Substitutions in a minibinder against a YhcH/YjgK/YiaL family protein

The binder covered a surface of strands, loops and a short helical stretch on a YhcH/YjgK/YiaL family protein from Peptostreptococcaceae, where tyrosines lay among polar and charged side chains. All structures and binding effects described here were computed, and none was measured.

Target sequence: MIYNKFSYKKFEEEFLQKIFEFLEKNDVSKFENGRYDIDKDNLFLNIATYNTTTPENRVWEAHKEYIDVHMMIKGKEKMCTAFIENVNITEYHEDSDYVEISDIKGDISQIVLNEGEYLVCYPQDVHKTACIVEKEEEVKKAIFKVRV

Starting binder, 71 residues: GMSEAKKKEVLEEAKQIVEEYPNAGEGELKKLLRRFAIKKARAFNVAPAEMMDEMQKAFKALMAIKKKKEQ

Structure prediction before any mutation:
Amino acid sequence: MIYNKFSYKKFEEEFLQKIFEFLEKNDVSKFENGRYDIDKDNLFLNIATYNTTTPENRVWEAHKEYIDVHMMIKGKEKMCTAFIENVNITEYHEDSDYVEISDIKGDISQIVLNEGEYLVCYPQDVHKTACIVEKEEEVKKAIFKVRV
Amino acid sequence: GMSEAKKKEVLEEAKQIVEEYPNAGEGELKKLLRRFAIKKARAFNVAPAEMMDEMQKAFKALMAIKKKKEQ
């Protein structure tokens, strides 16, 4: 898991450098919601608008085939995190790349993701997204998907 | 956001789930709908969080209709 800002221009991964270059050329705040292919299925972007909600209305998730890079465009959300070895897995849904989790076996961590901040979730980084920070609010988010 | 056509499709899927499980409590229905939302997000070309948000809205609308009919 990597929690950082693109403005620091120090990237631990080649894909972060590629995403930064894309962001330098494209004002994603002006993108309509939907999927944008940057390098076909190897690197794509989802632009999403939704309301944050209480944690009990969200699910824990992980992905095997993709790394997630979550970046807030507008607003903020809380992301809850746990490591894959500390959860109970129900099933892997291959068609959606969704690791279904029934519960967490231990402590969780929480990150408040603010505008211009990003969070990298590798396959071992179990996460619950779209949780309220202070109150329900509409947010806009960029989610980059990087094939493992 | 999600197109009006996709929102309508989400509502129909939510309705089908509610009808398929007539004896399920509200808590169980919410879990089924969240599970469906995240599984189908890719097929709808939307992020999981956006799909779950739309499914929650659909469920709220269906429950309001059900409560009105029970009056």
């Amino acid at each position: 898991m990597i929690y950082n800002k693109f403005s620091y221009k120090k990237f631990e991964e080649e894909f972060l450098q590629k995403i930064f270059e894309f962001l330098e050329k494209n004002d994603v705040s002006k993108f309509e919601n939907g999927r944008y292919d940057i390098d076909k299925d190897n690197l794509f972007l989802n632009i999403a608008t939704y309301n944050t909600t209480t944690p009990e209305n969200r699910v824990w998730e992980a992905h095997k085939e993709y790394i997630d890079v979550h970046m807030m465009i507008k607003g903020k959300e809380k992301m809850c995190t746990a490591f894959i070895e500390n959860v109970n897995i129900t099933e892997y849904h291959e068609d959606s790349d969704y690791v279904e989790i029934s519960d967490i076996k231990g402590d969780i961590s929480q990150i408040v993701l603010n505008e211009g901040e990003y969070l990298v979730c590798y396959p071992q980084d179990v996460h619950k997204t779209a949780c309220i920070v202070e109150k329900e609010e509409e947010v806009k988010k960029a989610i980059f998907k990087v094939r493992v | 956001g999600m197109s009006e056509a996709k929102k309508k499709e989400v509502l129909e899927e939510a309705k089908q789930i509610v009808e398929e499980y007539p004896n399920a409590g509200e808590g169980e229905l919410k879990k089924l709908l969240r599970r469906f939302a995240i599984k189908k997000a890719r097929a709808f070309n939307v992020a999981p969080a956006e799909m779950m948000d739309e499914m929650q809205k659909a469920f709220k609308a269906l429950m309001a209709i059900k409560k009105k009919k029970e009056q």

The binder met the target through its second and third helices. Each mutant was made from the running best, initially the starting binder, and compared with it.

The first mutant changed Gln56 to Leu in helix 3, where the glutamine grazed target Thr53 and Asn57. Predicted binding was greatly reduced. No reliable bound arrangement emerged, possibly because a large hydrophobic group suited this polar edge poorly.

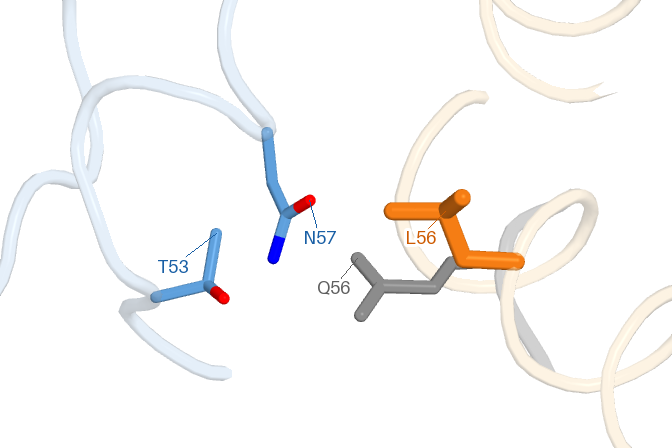
Gln56 to Leu near target Thr53 and Asn57, with the old side chain gray, the new one orange and target residues blue. Each close-up shows one of several predicted models, with close polar atoms joined by dashes; the text follows the consensus of the predictions, so the two can differ.

Glu50 to Lys reversed the charge of a helix 3 residue that hydrogen-bonded to target Asn33 and lay against target Ala48 and Tyr50. Predicted affinity fell sharply, and the binder could not be placed with confidence. Lysine cannot accept a hydrogen bond as glutamate does, which may have contributed.

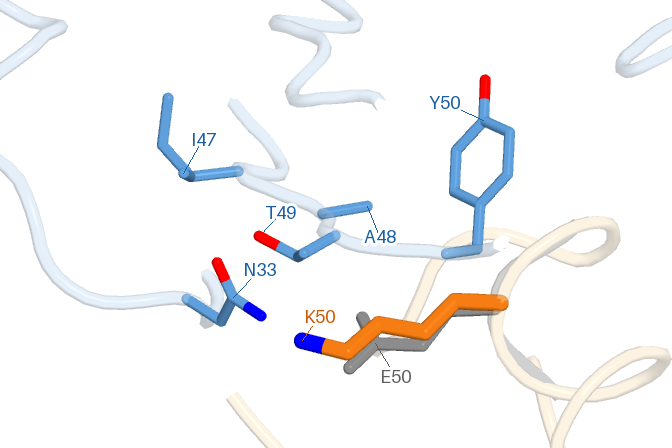
Glu50 to Lys, overlaid on the earlier pose, with target Asn33, Ala48 and Tyr50.

Ala49 to Pro altered a helix 3 residue resting on target Tyr50. Predicted binding was essentially unchanged, and alanine was kept. Proline, often tolerated at the start of a helix, touched target Tyr50 and Ile143, but contacts lost along helix 2 may have offset the gain.

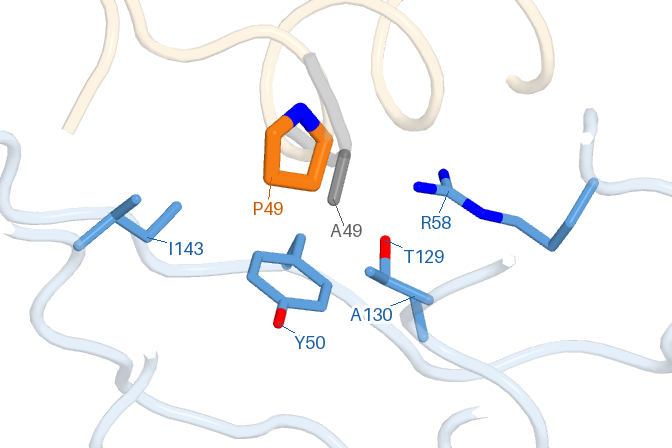
Ala49 to Pro with target Tyr50, Arg58 and Ile143.

Glu50 to Gly removed the side chain that reached target Asn33, Ala48 and Tyr50. By the model, this mutant was far less likely to bind. It gave no dependable complex, plausibly because glycine both gave up those contacts and loosened the helix.

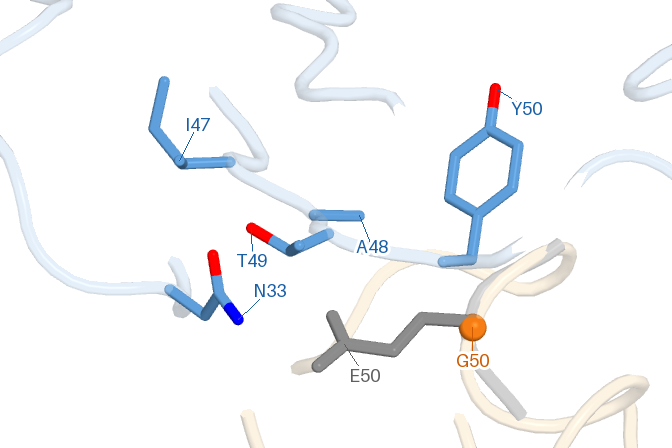
Glu50 to Gly with target Asn33, Ala48 and Tyr50.

Glu50 to Asp kept the charge facing target Asn33 but shortened the side chain by one carbon. This was predicted to weaken binding severely, leaving the binder's position uncertain. Charge alone therefore seemed insufficient, and glutamate's reach probably mattered.

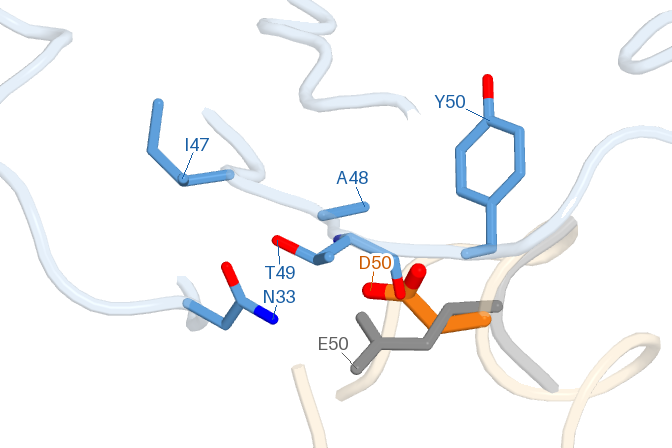
Glu50 to Asp, overlaid on the earlier pose, with target Asn33 and Tyr50.

Gln56 to Ala trimmed the residue that brushed target Thr53 and Asn57. Predicted binding improved, and the mutant became the running best. Ala56 made no lasting contact, but binder Asp53 gained a hydrogen bond to target Asn51, while binder Arg34 left target Arg58. A small, helix-favoring residue may have let helix 3 settle where leucine could not.

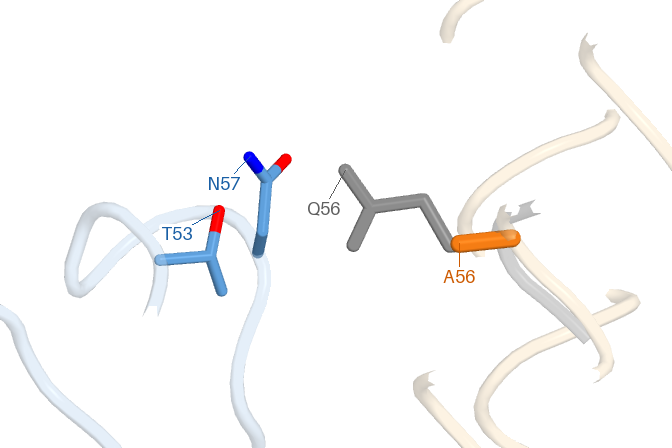
Gln56 to Ala with target Thr53 and Asn57.

Lys30 to Arg changed a helix 2 residue that had no persistent target contact. Predicted affinity fell. Arginine also found no partner, and binder Glu50 lost its contact with target Ala48, a distant effect with no evident explanation.

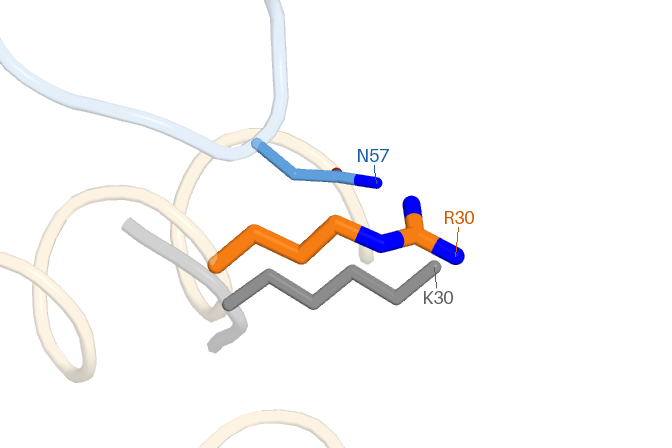
Lys30 to Arg near target Asn57.

Ala49 to Asp put an acid in place of the methyl group touching target Tyr50. Predicted binding was much reduced, with no credible docked structure. In this binder, the charge perhaps could not be seated well enough to repay its removal from water.

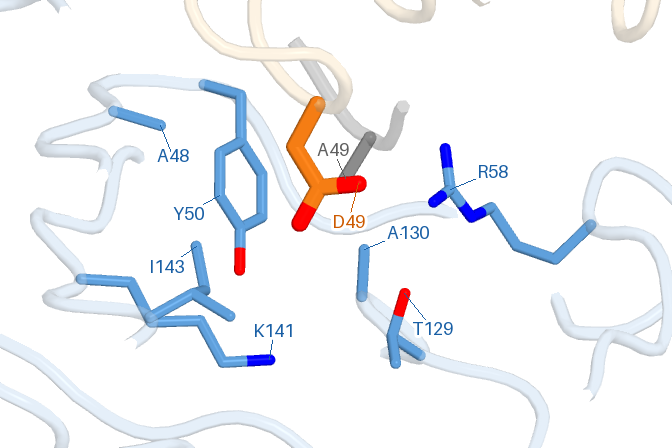
Ala49 to Asp with target Tyr50, Arg58, Thr129 and Lys141.

Ile38 to Lys replaced a helix 2 residue nestled against target Glu61 and Tyr98. The mutant was far less likely to bind, by the model, and had no well-defined placement. A flexible, charged chain was probably a poor replacement for compact hydrophobic packing on the tyrosine.

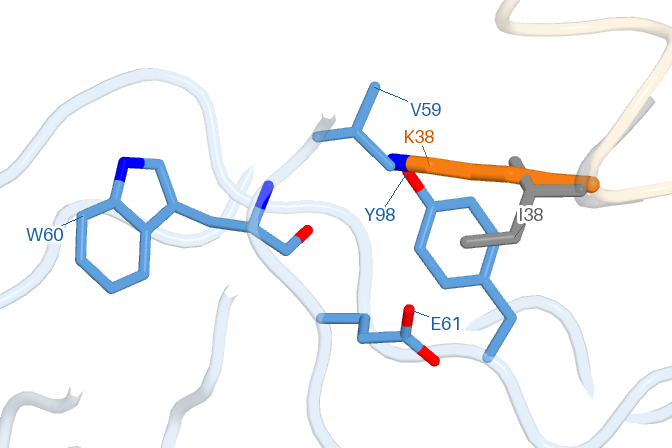
Ile38 to Lys, overlaid on the earlier pose, with target Val59, Glu61 and Tyr98.

Ala49 to Arg introduced a long, basic side chain at the contact with target Tyr50. Predicted affinity fell steeply, and no trustworthy complex formed. Crowding and repulsion from target Arg58 were both plausible causes.

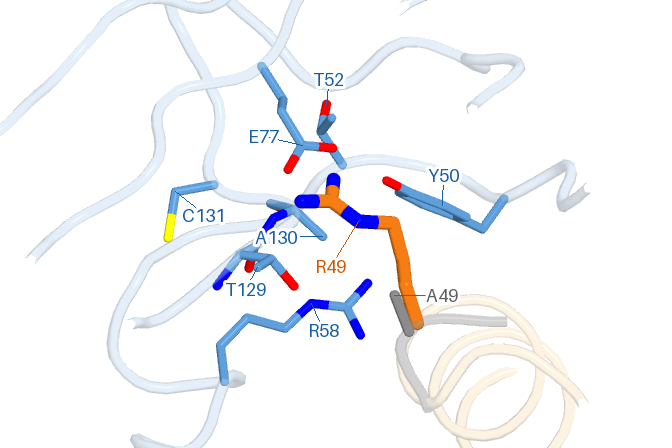
Ala49 to Arg, overlaid on the earlier pose, with target Tyr50, Arg58 and Thr129.

Ile38 to Leu moved the branch point of the side chain touching target Glu61 and Tyr98. The substitution was predicted to weaken binding greatly, and the binding mode was unresolved. Since the two residues are similarly hydrophobic, isoleucine's shape appeared to matter.

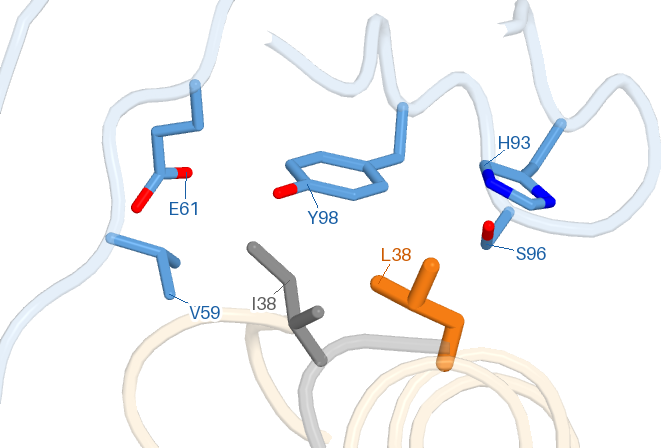
Ile38 to Leu with target Val59, Glu61 and Tyr98.

A double mutant combined Lys39 to Asp in helix 2 with Ala49 to Glu. The lysine had lain against target His93 and Tyr98, and the alanine against target Tyr50. Predicted binding was reduced. Asp39 hydrogen-bonded to target Ser96, while Glu49 kept the tyrosine contact, hydrogen-bonded to target Thr129 and formed a salt bridge with target Lys141. Packing lost at binder positions 35, 38, 39 and 42 may have outweighed these gains, although the two substitutions could not be judged separately.

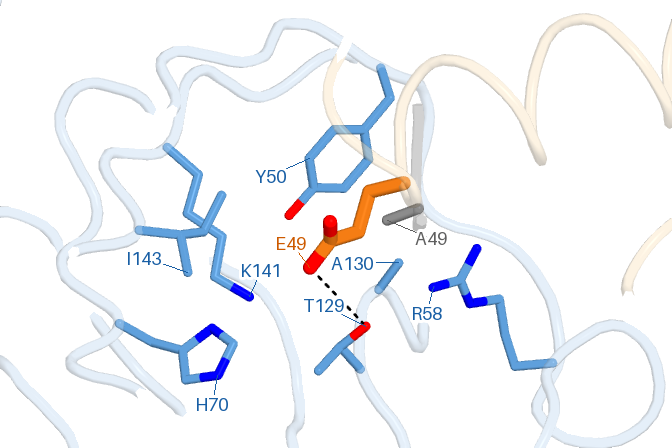
Ala49 to Glu with target Tyr50, Thr129 and Lys141.

Arg34 to Ile in helix 2 was paired with Ala49 to Asp. The arginine had touched target Asn57 and Val59, and the alanine target Tyr50. Predicted affinity rose, and both substitutions entered the running best. Ile34 rested on target Val59. Asp49 stayed against target Tyr50, formed salt bridges with target Arg58 and Lys141, and made a hydrogen bond to target Thr129 and a backbone one to Arg58, despite the like charge of nearby target Glu61. Binder Lys30 also gained a hydrogen bond to target Asn57. Because Asp49 alone had been strongly unfavorable, its effect depended on position 34, perhaps because removing a positive charge near target Arg58 let this network form. Ile34 was not tested alone.

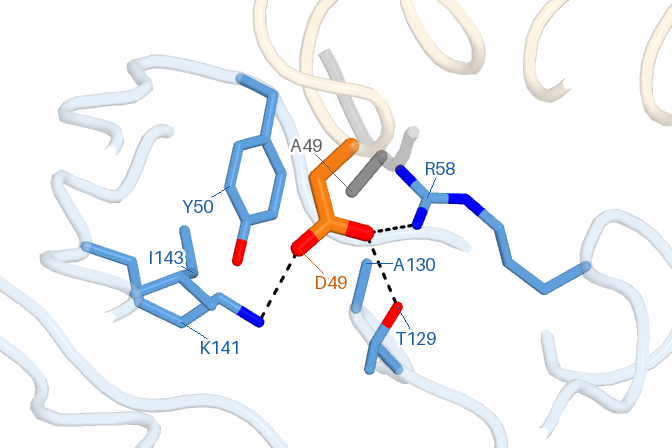
Ala49 to Asp with target Tyr50, Arg58, Thr129 and Lys141.

Lys30 to Glu was combined with Arg35 to Trp, both in helix 2. The lysine had hydrogen-bonded to target Asn57, and the arginine had formed a salt bridge with target Glu100. Predicted binding was drastically reduced, and no convincing complex remained. Losing positive charge near target Glu56 and Glu100 was a plausible cause, but either substitution could have been responsible.

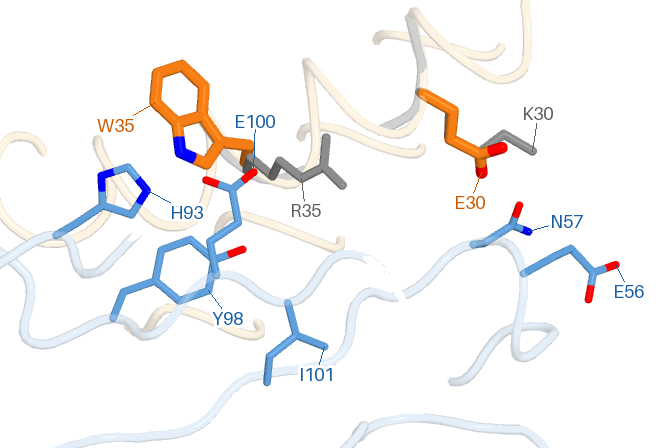
Lys30 to Glu and Arg35 to Trp, overlaid on the earlier pose, with target Glu56, Asn57, Tyr98 and Glu100.

Ile38 to Lys was made in the updated running best, where isoleucine touched only target Tyr98. Predicted affinity again fell sharply, without a reliable placement. The network around binder Asp49 apparently could not make up for the change.

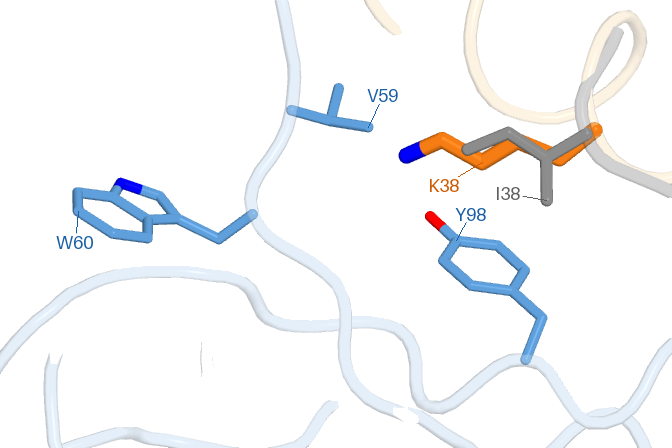
Ile38 to Lys, overlaid on the earlier pose, with target Val59, Trp60 and Tyr98.

Asn45 to Gln lengthened a residue in the loop between helices 2 and 3 that had no stable target contact. It was predicted to strengthen binding greatly and was carried forward. Gln45 also stayed clear of the target, and the only new contact was between binder Arg35 and target Tyr98. The contacts did not explain so large a gain, though the loop may have repositioned the helices.

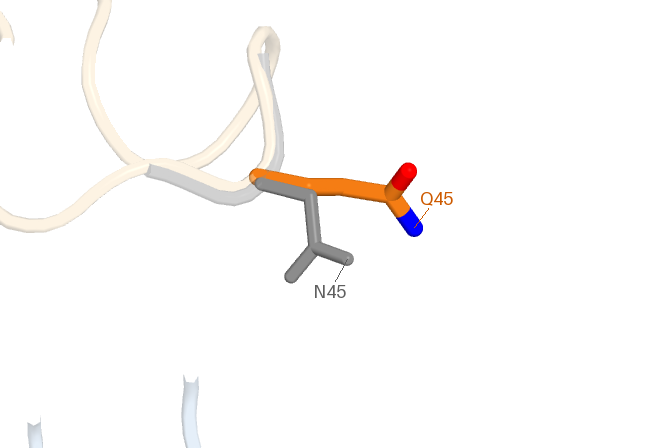
Asn45 to Gln, with no target residue near enough to draw.

Ile38 to Lys was then paired with Met52 to Gln in helix 3, replacing residues that leaned on target Tyr98 and Arg58, respectively. By the model, the mutant was less likely to bind. Lys38 touched target Tyr98 and formed a salt bridge with target Glu61, and binder Lys39 paired with target Asp95. However, Gln52 only skimmed target Arg58 and Val59, and binder Lys30 lost hold of target Asn57. The added salt bridges seemingly did not repay the looser fit elsewhere.

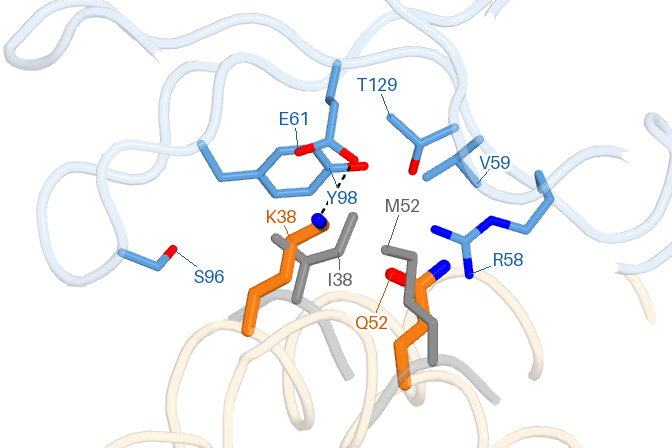
Ile38 to Lys and Met52 to Gln with target Arg58, Val59, Glu61 and Tyr98.

Another mutant joined Leu11 to Lys with Met52 to Gln. The leucine, in helix 1, had no regular target contact, while the methionine lay on target Arg58. Predicted binding was about the same, and neither substitution was kept. Gln52 preserved that contact, and binder Ala47 reached target Ala48, suggesting that methionine was not essential.

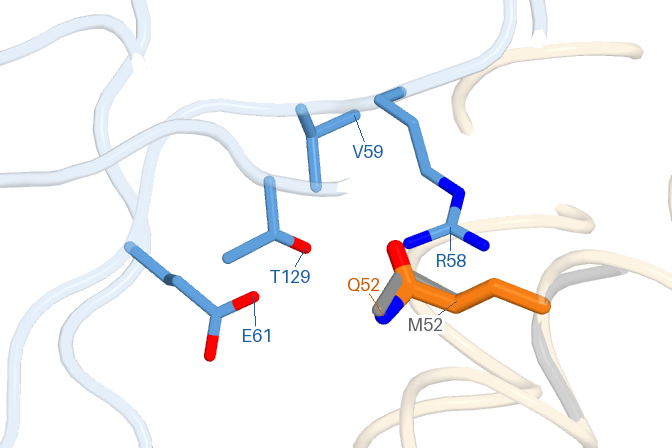
Met52 to Gln with target Arg58 and Val59.

Ile38 to Lys was also made alone in the running best carrying Gln45, again replacing the contact with target Tyr98. Predicted binding was greatly reduced, and the complex was poorly defined. The milder loss alongside Gln52 suggested that position 52 influenced how lysine was accommodated.

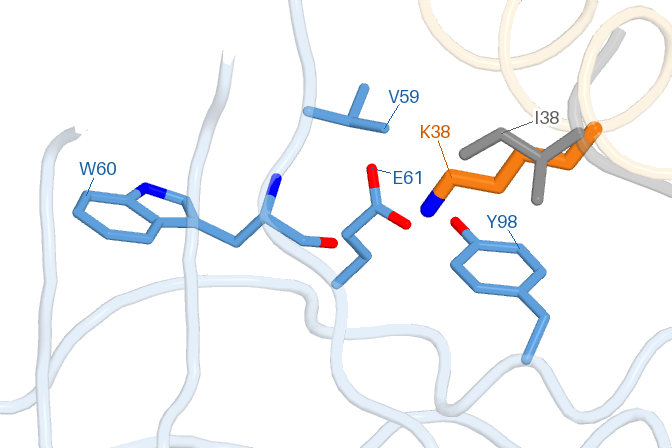
Ile38 to Lys, overlaid on the earlier pose, with target Val59, Glu61 and Tyr98.

The overall best design carried Arg34 to Ile, Asn45 to Gln, Ala49 to Asp and Gln56 to Ala. Its predicted binding was greatly improved over the start, and its interface was modelled with confidence.

Final binder: GMSEAKKKEVLEEAKQIVEEYPNAGEGELKKLLIRFAIKKARAFQVAPDEMMDEMAKAFKALMAIKKKKEQ

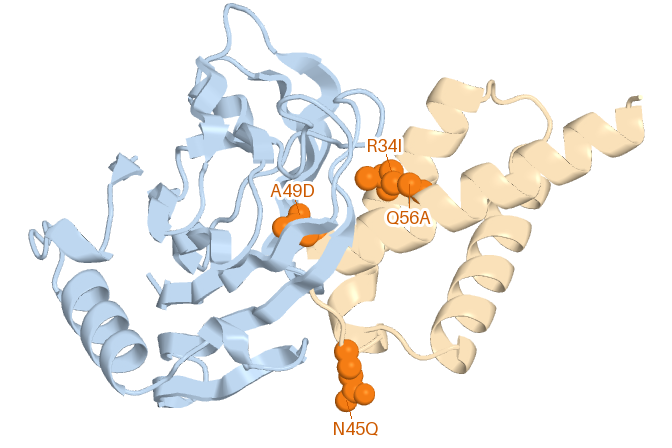
The final complex, with the target pale blue, the binder pale orange and side chains that differ from the start as orange spheres.

On binder helix 2, the predictions favored isoleucine at position 38 against target Tyr98 and, together with Asp49, isoleucine at 34 against target Arg58 and Val59. Long basic side chains surrounded them, with binder Lys30 at target Asn57, Arg35 at target Glu100 and Lys39 at target His93 and Tyr98, although positions 35 and 39 were changed only in double mutants. On helix 3, they favored that Asp49 among target Arg58, Thr129 and Lys141, and a glutamate at 50 long enough to reach target Asn33. Binder Met52 on target Arg58 and Asp53 on target Tyr50 and Asn51 extended this face. Away from direct contact, alanine was preferred at 56 and glutamine at 45.

The predictions disfavored lysine or leucine at binder position 38, lysine, glycine or aspartate at 50, leucine at 56, arginine at 30 or 49, and Asp49 while Arg34 remained. Even conservative substitutions could be costly in the model, and new salt bridges did not by themselves ensure better predicted binding.